Nanobody variants against an archaeal dephospho-CoA kinase

The site on this GTP-dependent dephospho-CoA kinase from Thermoproteaceae posed a problem of mixed chemistry. Its helices and loops carried leucines and aromatic rings alongside acidic and basic side chains, so a nanobody had to cover a surface that was partly oily and partly at home in water. All structures and outcomes here were computed, so every statement about binding is a prediction rather than a measurement.

Target sequence: MSETNHPRLILRSKRARALMALPFAISIPRDPPDSIMIARELFNDFKLSIIATVGDVVSLNVATYWRRPDLRVIDLNTRRGTVIQHSDMDGVVYRVRNERSTLSYESFNIMRSAYANVLSGNRVTIIVDGEEDLLAIPAVLEAPGNTGILYGLYTGYLVLIPAVNEYKILMLKLLTLLDRDECETLRNCNSVNNYGWKNS

Starting nanobody: QVQLVESGGGLVQAGGSLRLSCAASGFTISSSINAWYRQAPGKQRELVAAILPSGRTLYADFVKGRFTISRGNAKNTVYLQMNSLSVEDTAVYYCATFRITGSPLEVAYWGQGTQVTVSS

Backbone model:
């Protein structure tokens, strides 16, 4: 496989990283098991029937206090609790390489395939060689509308994103903010947007 | 050097159709998030439609099934088929791309825009 066929989004601006860490969706400021119980109630309220988890800890907590996620994204690194959880590795397993603070376009294709398998009645695990945190982006954007995406925030809060159209559009706008911050830092925003866009 | 060039705009009667094209050079559109935005005079720009690298499409609620985003990978071009146009669709339409590359400075690229004018 050629390295030139594995392009990645690199989020190096500290402002862009801070924006991705903001709780732009439903934040649950409780520890498990209470956080998981609240998430379950919110799934009912939003009519969400597919559980997607991004992260080892959230994946384990959901399996422990609720039920096994239909889709889970976990780190390849040696986390024993996650490995014990993965002894229930029936279903479909994907392996993807994702270097720290990057996002590859292949993650979108893998995520679409993963959700297709979930819709066919399979449980799916995506094992990430590297860092899994930005995989929340394709996990939301590629999801069927009845999906709830759960991940942990740096504050320790649990975040729920219902994969409804409004949240997907918001995610796309957040990607634009990453772009704007880099432009302002480099003082070249006008040259990038000189064809009629001044305040994007 | 990345370029996005929109075409296909113009004047059309209400109820009519237009097909916008966005020809891309300097990158491969299928490995990017591609979108159409629009901006009417005195209004903020708004998302119309997007297509993901996987081929999944997303539409703003106001589209209501009237528009279809697609891409022709052989021609490296993104399309917006617009049907059942109304006066409220009058705007400058912009093609936008968020490149998903290994570059540390990922930047959204915008075309110059193409005017769509719908007359009653």
């Amino acid at each position: 496989m050629s390295e030139t066929n594995h392009p990645r989004l690199i989020l190096r601006s500290k402002r862009a990283r801070a924006l991705m860490a903001l709780p732009f969706a439903i934040s649950i400021p409780r520890d498990p098991p209470d956080s998981i119980m609240i998430a379950r109630e919110l799934f009912n309220d939003f009519k969400l029937s597919i559980i997607a988890t991004v992260g080892d800890v959230v994946s384990l907590n959901v399996a422990t206090y609720w039920r096994r996620p239909d889709l889970r994204v976990i780190d390849l690194n040696t986390r024993r609790g996650t490995v014990i959880q993965h002894s229930d590795m029936d279903g479909v397993v994907y392996r993807v390489r994702n270097e720290r603070s990057t996002l590859s376009y292949e993650s979108f294709n893998i995520m679409r395939s993963a959700y297709a398998n979930v819709l066919s009645g399979n449980r799916v695990t995506i094992i990430v060689d590297g860092e899994e945190d930005l995989l929340a982006i394709p996990a939301v954007l590629e999801a069927p509308g009845n999906t709830g995406i759960l991940y942990g925030l740096y504050t320790g809060y649990l975040v729920l994103i219902p994969a409804v159209n409004e949240y997907k559009i918001l995610m796309l706008k957040l990607l634009t903010l990453l772009d704007r911050d880099e432009c302002e830092t480099l003082r070249n925003c006008n040259s990038v947007n000189n064809y009629g866009w001044k305040n994007s | 050097q990345v370029q996005l060039v929109e075409s296909g705009g113009g004047l059309v009667q209400a109820g009519g159709s237009l097909r916008l094209s966005c020809a891309a050079s300097g990158f491969t559109i299928s490995s990017s998030i591609n979108a159409w935005y629009r901006q009417a005079p005195g209004k903020q720009r708004e998302l119309v439609a997007a297509i993901l690298p996987s081929g999944r499409t997303l539409y703003a609620d106001f589209v209501k099934g009237r528009f279809t985003i697609s891409r022709g990978n052989a021609k490296n071009t993104v399309y917006l088929q617009m049907n059942s146009l109304s006066v409220e669709d009058t705007a400058v339409y912009y093609c936008a791309t968020f490149r998903i590359t290994g570059s540390p400075l990922e930047v959204a690229y915008w075309g110059q825009g193409t005017q769509v004018t719908v007359s009653s």

Residues are numbered sequentially along each chain, not by an antibody scheme. At the start, all three of the binder's CDR loops met target Tyr105 and Phe108, and CDR2 also reached target Arg112 and Glu142. Each design was made from, and compared with, the best one so far, called the working design.

The first design carried p.Ile100Leu in CDR3 and was predicted to bind better. Isoleucine had rested against target Ser104, Tyr105 and Phe108, whereas leucine met Leu103 and the same two rings. The pose shifted, bringing binder Leu52 onto target Phe108 and taking binder Arg45 and Trp110 off target Trp197. The two side chains are isomers, so the gain probably reflected shape, with leucine branching farther from the backbone. The edit was kept.

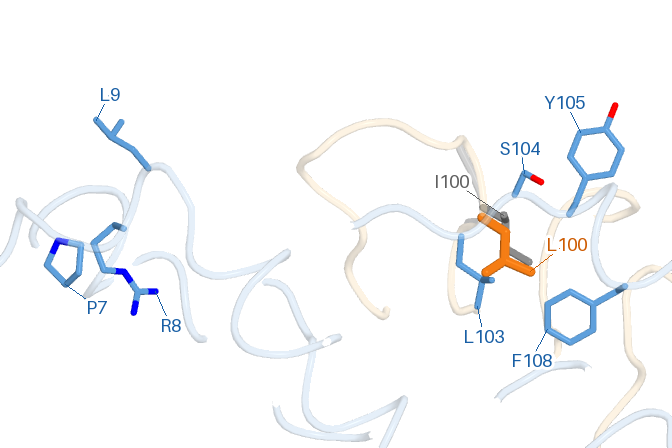
The edit p.Ile100Leu near target Leu103, Ser104, Tyr105 and Phe108, with the old side chain in gray, the new one in orange and target residues in blue. Dashes in these pictures mark polar contacts in a single prediction; the discussion ignores those that don't recur across predictions.

At the same position, p.Leu100Met was predicted to bind worse. Methionine still touched target Tyr105 and Phe108, but the pose moved and the contact with target Leu103 disappeared. A flexible, unbranched chain may have filled this space less snugly, and leucine stayed.

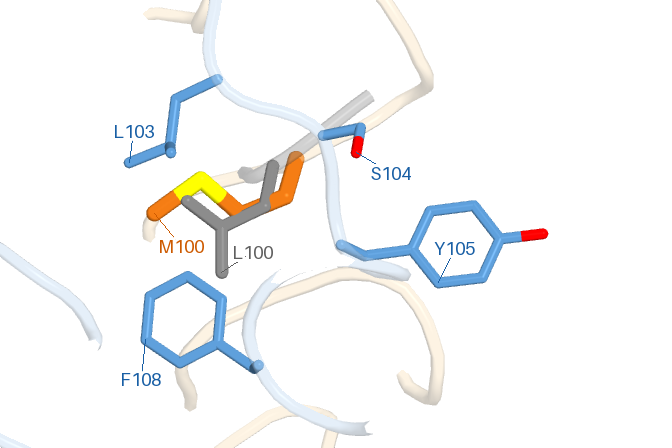
The edit p.Leu100Met beside target Leu103, Ser104, Tyr105 and Phe108.

With p.Val107Glu in CDR3, the nanobody was predicted to bind better. Valine had lain against target Asp179, while glutamate formed a salt bridge with target Arg12. The binder also settled differently, and its framework Tyr37 gained a hydrogen bond to target Thr176. Glutamate suited this charged patch, although the benefit could have come from the new seating as much as from the charge. The edit joined the working design.

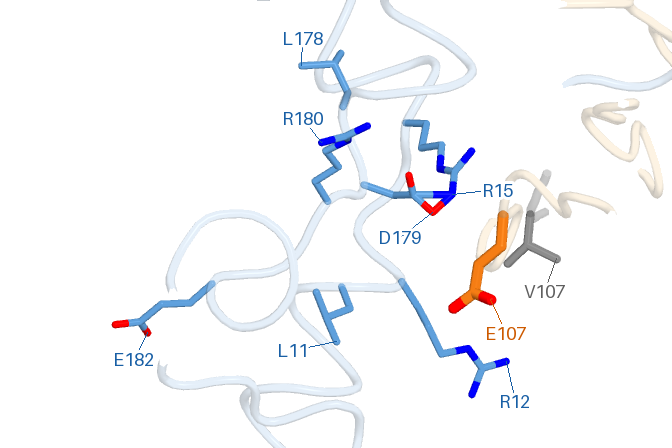
The edit p.Val107Glu among target Arg12, Arg15, Asp179 and Arg180.

A design combining p.Ser54Arg in CDR2 with p.Leu100Phe was predicted to bind far worse. Binder Ser54 had hydrogen-bonded to target Arg112 and Glu142, and binder Leu100 had nestled among target Leu103, Ser104, Tyr105 and Phe108. The variant could not be placed reliably on the target. Repulsion between the arginines or crowding by the new ring was plausible, but neither edit could be blamed alone.

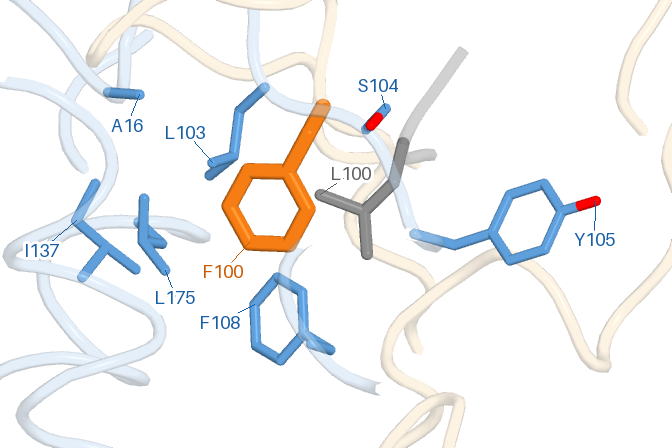
The edit p.Leu100Phe, laid onto the earlier design's pose, with target Leu103, Tyr105 and Phe108.

Pairing p.Ser54Pro with the CDR3 edit p.Leu105Lys also gave a design predicted to bind far worse, with no dependable pose. Proline would remove the serine's hydrogen bond to target Glu142 and constrain the loop. Lysine would put a positive charge near target Arg12, which binder Leu105 had only grazed. Either change might have been responsible, and both were dropped.

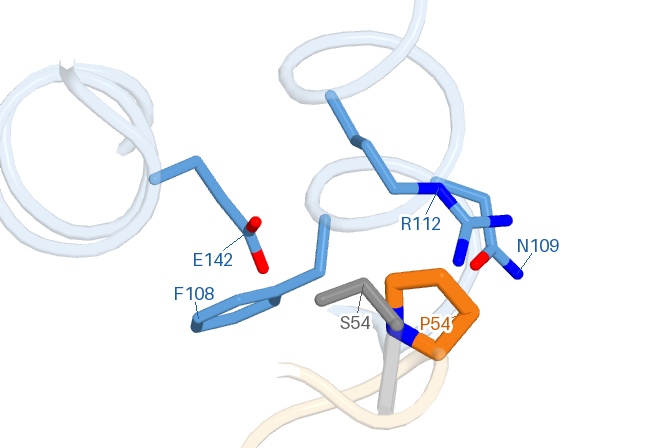
The edit p.Ser54Pro, overlaid on the earlier design's pose, near target Arg112 and Glu142.

The CDR3 edit p.Ser103Arg left the nanobody predicted to bind worse. Serine had only brushed target Thr102, and arginine made similarly faint contact with target Thr102 and Leu103. Elsewhere, binder Tyr37 lost its hydrogen bond to target Thr176. The longer side chain seemingly gained nothing to offset that loss, so serine remained.

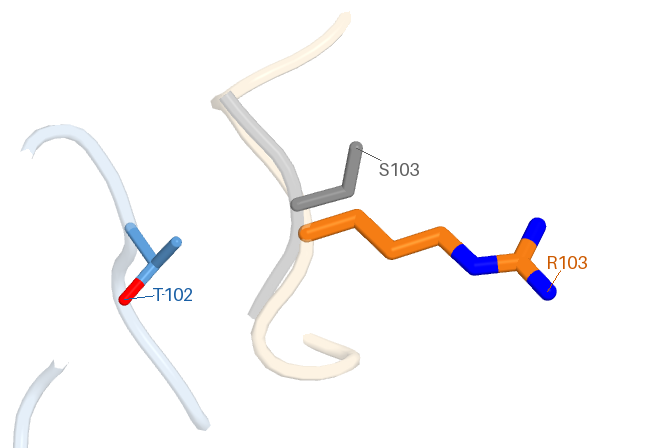
The edit p.Ser103Arg next to target Thr102.

Together, p.Ser31Ile in CDR1 and p.Phe98Val in CDR3 produced a design predicted to bind better. Isoleucine lay against target Tyr105 as serine had, but offered the ring more nonpolar surface. Phenylalanine had contacted target Arg15 and Leu175, and the smaller valine contacted Leu175 and Thr176. Binder Ala50 also reached target Leu172, and binder Leu105 formed a backbone-to-backbone hydrogen bond with target Ser101. These changes suggested a closer overall fit, though the credit could not be divided. Both edits were carried forward.

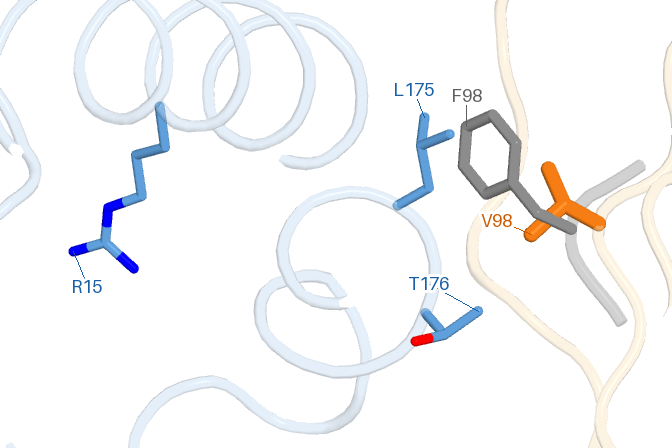
The edit p.Phe98Val with target Arg15, Leu175 and Thr176.

The design with p.Ser54Phe was predicted to bind about as well as the working design. The hydrogen bonds to target Arg112 and Glu142 gave way to a ring lying against target Tyr105, Phe108, Asn109 and Arg112. Farther off, binder Leu105 reached target Leu134, and binder Glu107 hydrogen-bonded to the backbone of target Arg180. The added contacts apparently balanced the lost ones, so serine's hydrogen bonds were replaceable. The edit was not adopted.

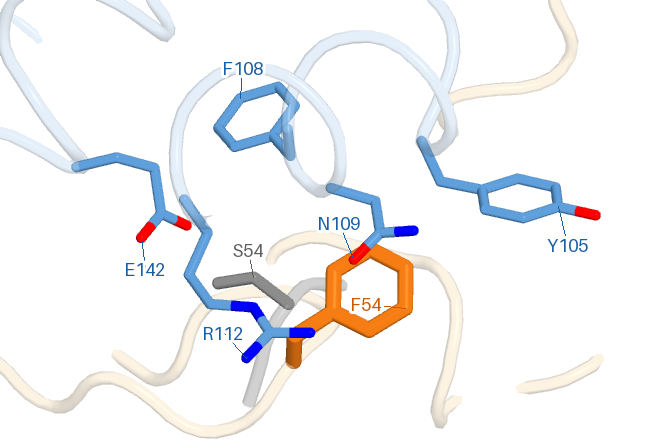
The edit p.Ser54Phe beside target Tyr105, Phe108, Asn109, Arg112 and Glu142.

After p.Leu100Pro, the nanobody was predicted to bind worse. In the working design, leucine touched target Leu103, Ser104, Tyr105 and Phe108 and shared a backbone hydrogen bond with that tyrosine. Proline retained only the contact with target Phe108, and binder Glu107 came away from target Asp179. Proline's short reach and missing amide hydrogen probably both mattered, and leucine was retained.

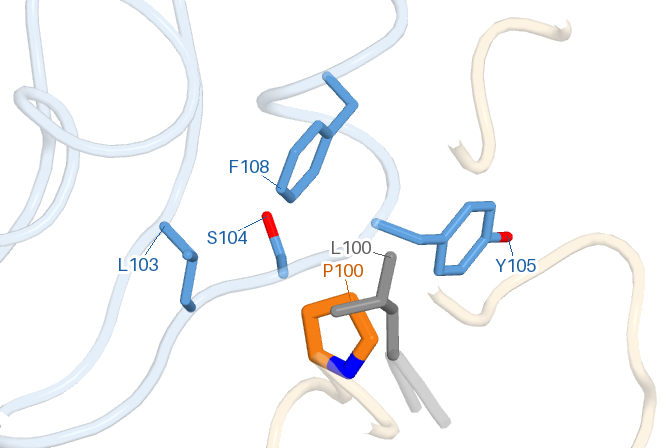
The edit p.Leu100Pro near target Leu103, Ser104, Tyr105 and Phe108.

Introducing p.Glu107Pro left predicted binding essentially unchanged. Proline stayed against target Asp179 but gave up the salt bridge to target Arg12. The charge pair therefore seemed dispensable, and glutamate's earlier advantage over valine may have owed more to how the loop sat. The working design kept glutamate.

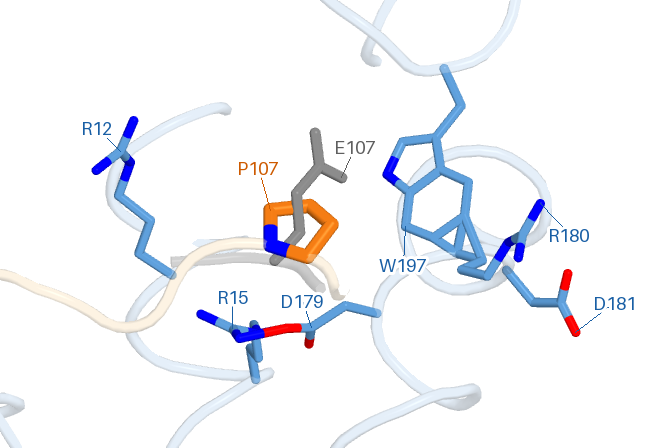
The edit p.Glu107Pro among target Arg12, Arg15, Asp179 and Arg180.

A design bearing p.Ile31Leu was predicted to bind about the same. Both side chains leaned on target Tyr105, which suggested that this contact was less sensitive to branching than the one at binder position 100. Isoleucine stayed.

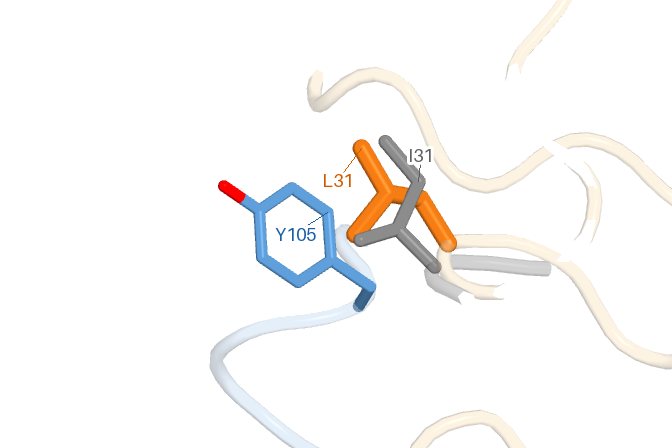
The edit p.Ile31Leu against target Tyr105.

When p.Ala50Leu in CDR2 accompanied p.Thr101Trp in CDR3, the design was predicted to bind far worse. Alanine had sat against target Leu172, while threonine had only skimmed target Leu103 and Ser104. Both edits added bulk and might have obstructed the interface, but no trustworthy pose emerged and their effects could not be separated. Neither was kept.

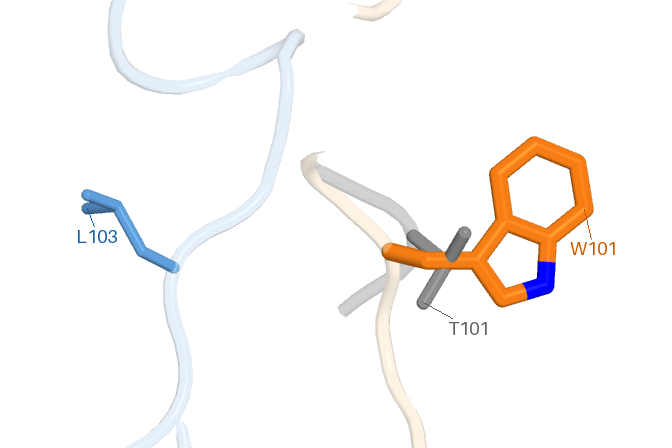
The edit p.Thr101Trp, placed on the earlier design's pose, beside target Leu103.

The CDR2 edit p.Pro53Tyr yielded a design predicted to bind far worse, and it was set aside. Proline had fitted against both target Tyr105 and Phe108, whereas tyrosine reached only the first. The compact proline ring may have suited the space by these aromatics while also holding CDR2 in shape.

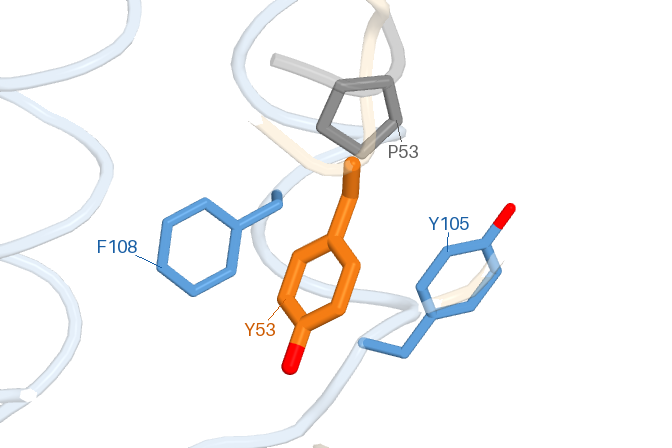
The edit p.Pro53Tyr with target Tyr105 and Phe108.

With p.Pro53Phe instead, the nanobody was again predicted to bind far worse. Phenylalanine touched both target rings and added target Leu9, which binder Leu100 also reached. However, the pose shifted, separating binder Leu47 from target Leu172, binder Leu52 from target Glu142, and binder Leu100 from target Leu103. Since both aromatics fared badly, bulk or the loss of proline's rigidity was a likelier cause than tyrosine's hydroxyl. Proline remained.

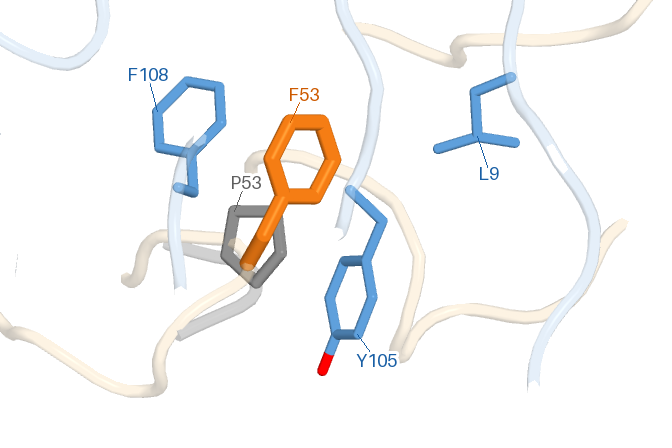
The edit p.Pro53Phe, with the old binder laid onto the new pose, near target Leu9, Tyr105 and Phe108.

Combining p.Arg56Asn in CDR2 with p.Thr101Val made no clear difference to predicted binding. Arginine had formed a salt bridge with target Glu142 and a hydrogen bond to its backbone, but lay near the like charges of target Arg112 and Lys168. Asparagine hydrogen-bonded to both target Arg112 and Glu142. Valine found no steady partner, the pose moved, and binder Leu105 lost its backbone bond to target Ser101. Giving up attraction and repulsion together may have evened out, though the two edits could also have offset each other. The pair was not carried forward.

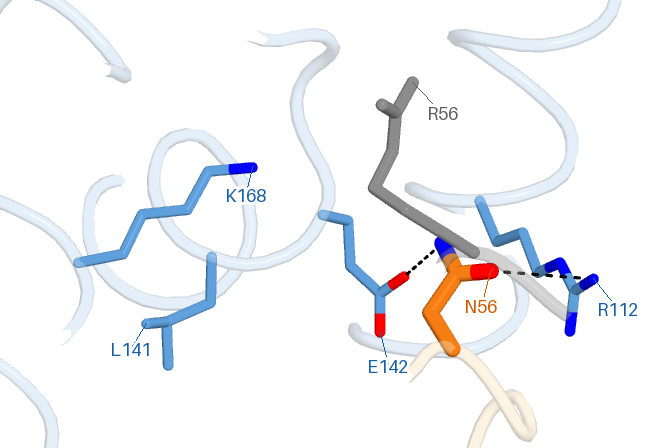
The edit p.Arg56Asn among target Arg112, Leu141, Glu142 and Lys168.

The design carrying p.Leu52Asn in CDR2 was predicted to bind far worse. Leucine had lain against target Phe108, Leu141 and Glu142, and the variant gave no reliable pose. Asparagine is similar in size but polar, so it was probably a poor match for this largely oily spot. Leucine was kept.

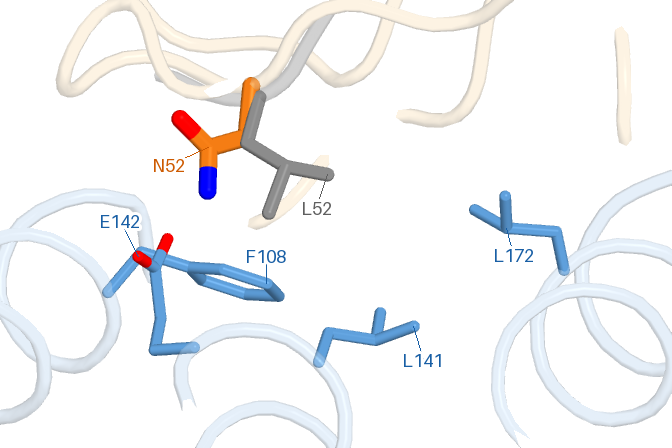
The edit p.Leu52Asn, superimposed on the earlier design's pose, with target Phe108, Leu141, Glu142 and Leu172.

For p.Ala50Trp, the prediction was far worse binding. Tryptophan kept alanine's contact with target Leu172 and added Thr176, but the binder shifted. Although its Leu58 gained target Ile169, its Leu47 left target Leu172, and its Tyr59 and Asp61 lost their hydrogen bonds to target Asn165. The large ring probably pushed neighboring residues off their partners, and alanine stayed.

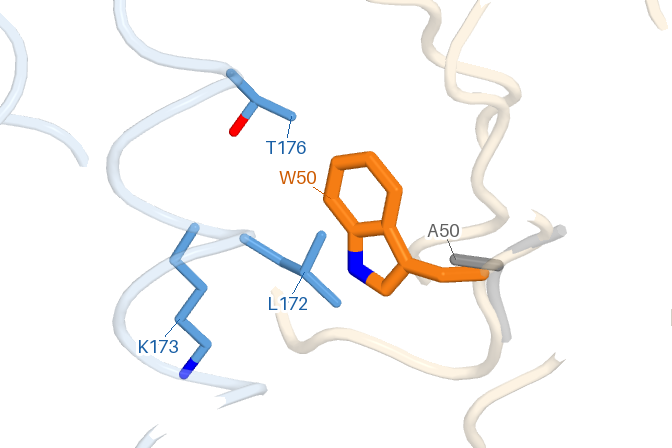
The edit p.Ala50Trp beside target Leu172, Lys173 and Thr176.

The best design overall carried p.Ser31Ile, p.Phe98Val, p.Ile100Leu and p.Val107Glu. It was predicted to bind far better than the starting nanobody, and its interface was modeled with confidence.

Final nanobody: QVQLVESGGGLVQAGGSLRLSCAASGFTISISINAWYRQAPGKQRELVAAILPSGRTLYADFVKGRFTISRGNAKNTVYLQMNSLSVEDTAVYYCATVRLTGSPLEEAYWGQGTQVTVSS

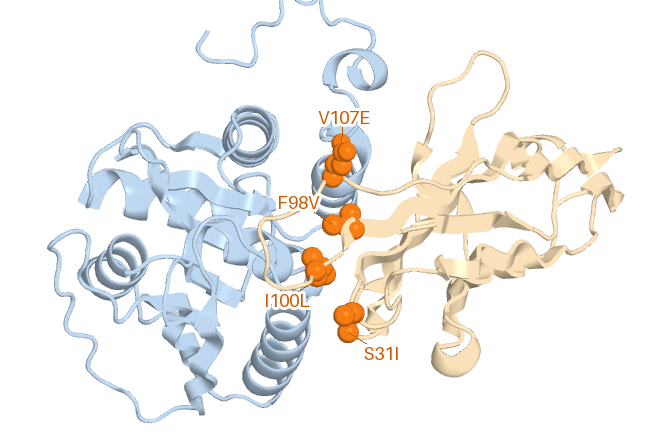
The whole final complex, with the target in pale blue, the binder in pale orange and the side chains that differ from the start as orange spheres.

The predictions favored a binder that covered target Tyr105 and Phe108 with nonpolar side chains of modest size. Binder Leu52, Pro53 and Leu100 appeared to carry this core, with leucine preferred at 100 over isoleucine, methionine and proline. Isoleucine and leucine served equally at binder position 31. Along the target helix bearing Leu172, Leu175 and Thr176, the favored design placed the small Ala50 and Val98, although the valine was tested only together with Ile31. Hydrogen bonds from binder Tyr37 to target Thr176, and from binder Tyr59 and Asp61 to target Asn165, accompanied that fit.

The charged parts of the site allowed more choice in the predictions: serine or phenylalanine at binder position 54, glutamate or proline at 107, and arginine or, alongside Val101, asparagine at 56. The binder changes to avoid were an aromatic ring at 53, a polar residue like asparagine at 52, a bulky one like tryptophan at 50, and arginine at 103.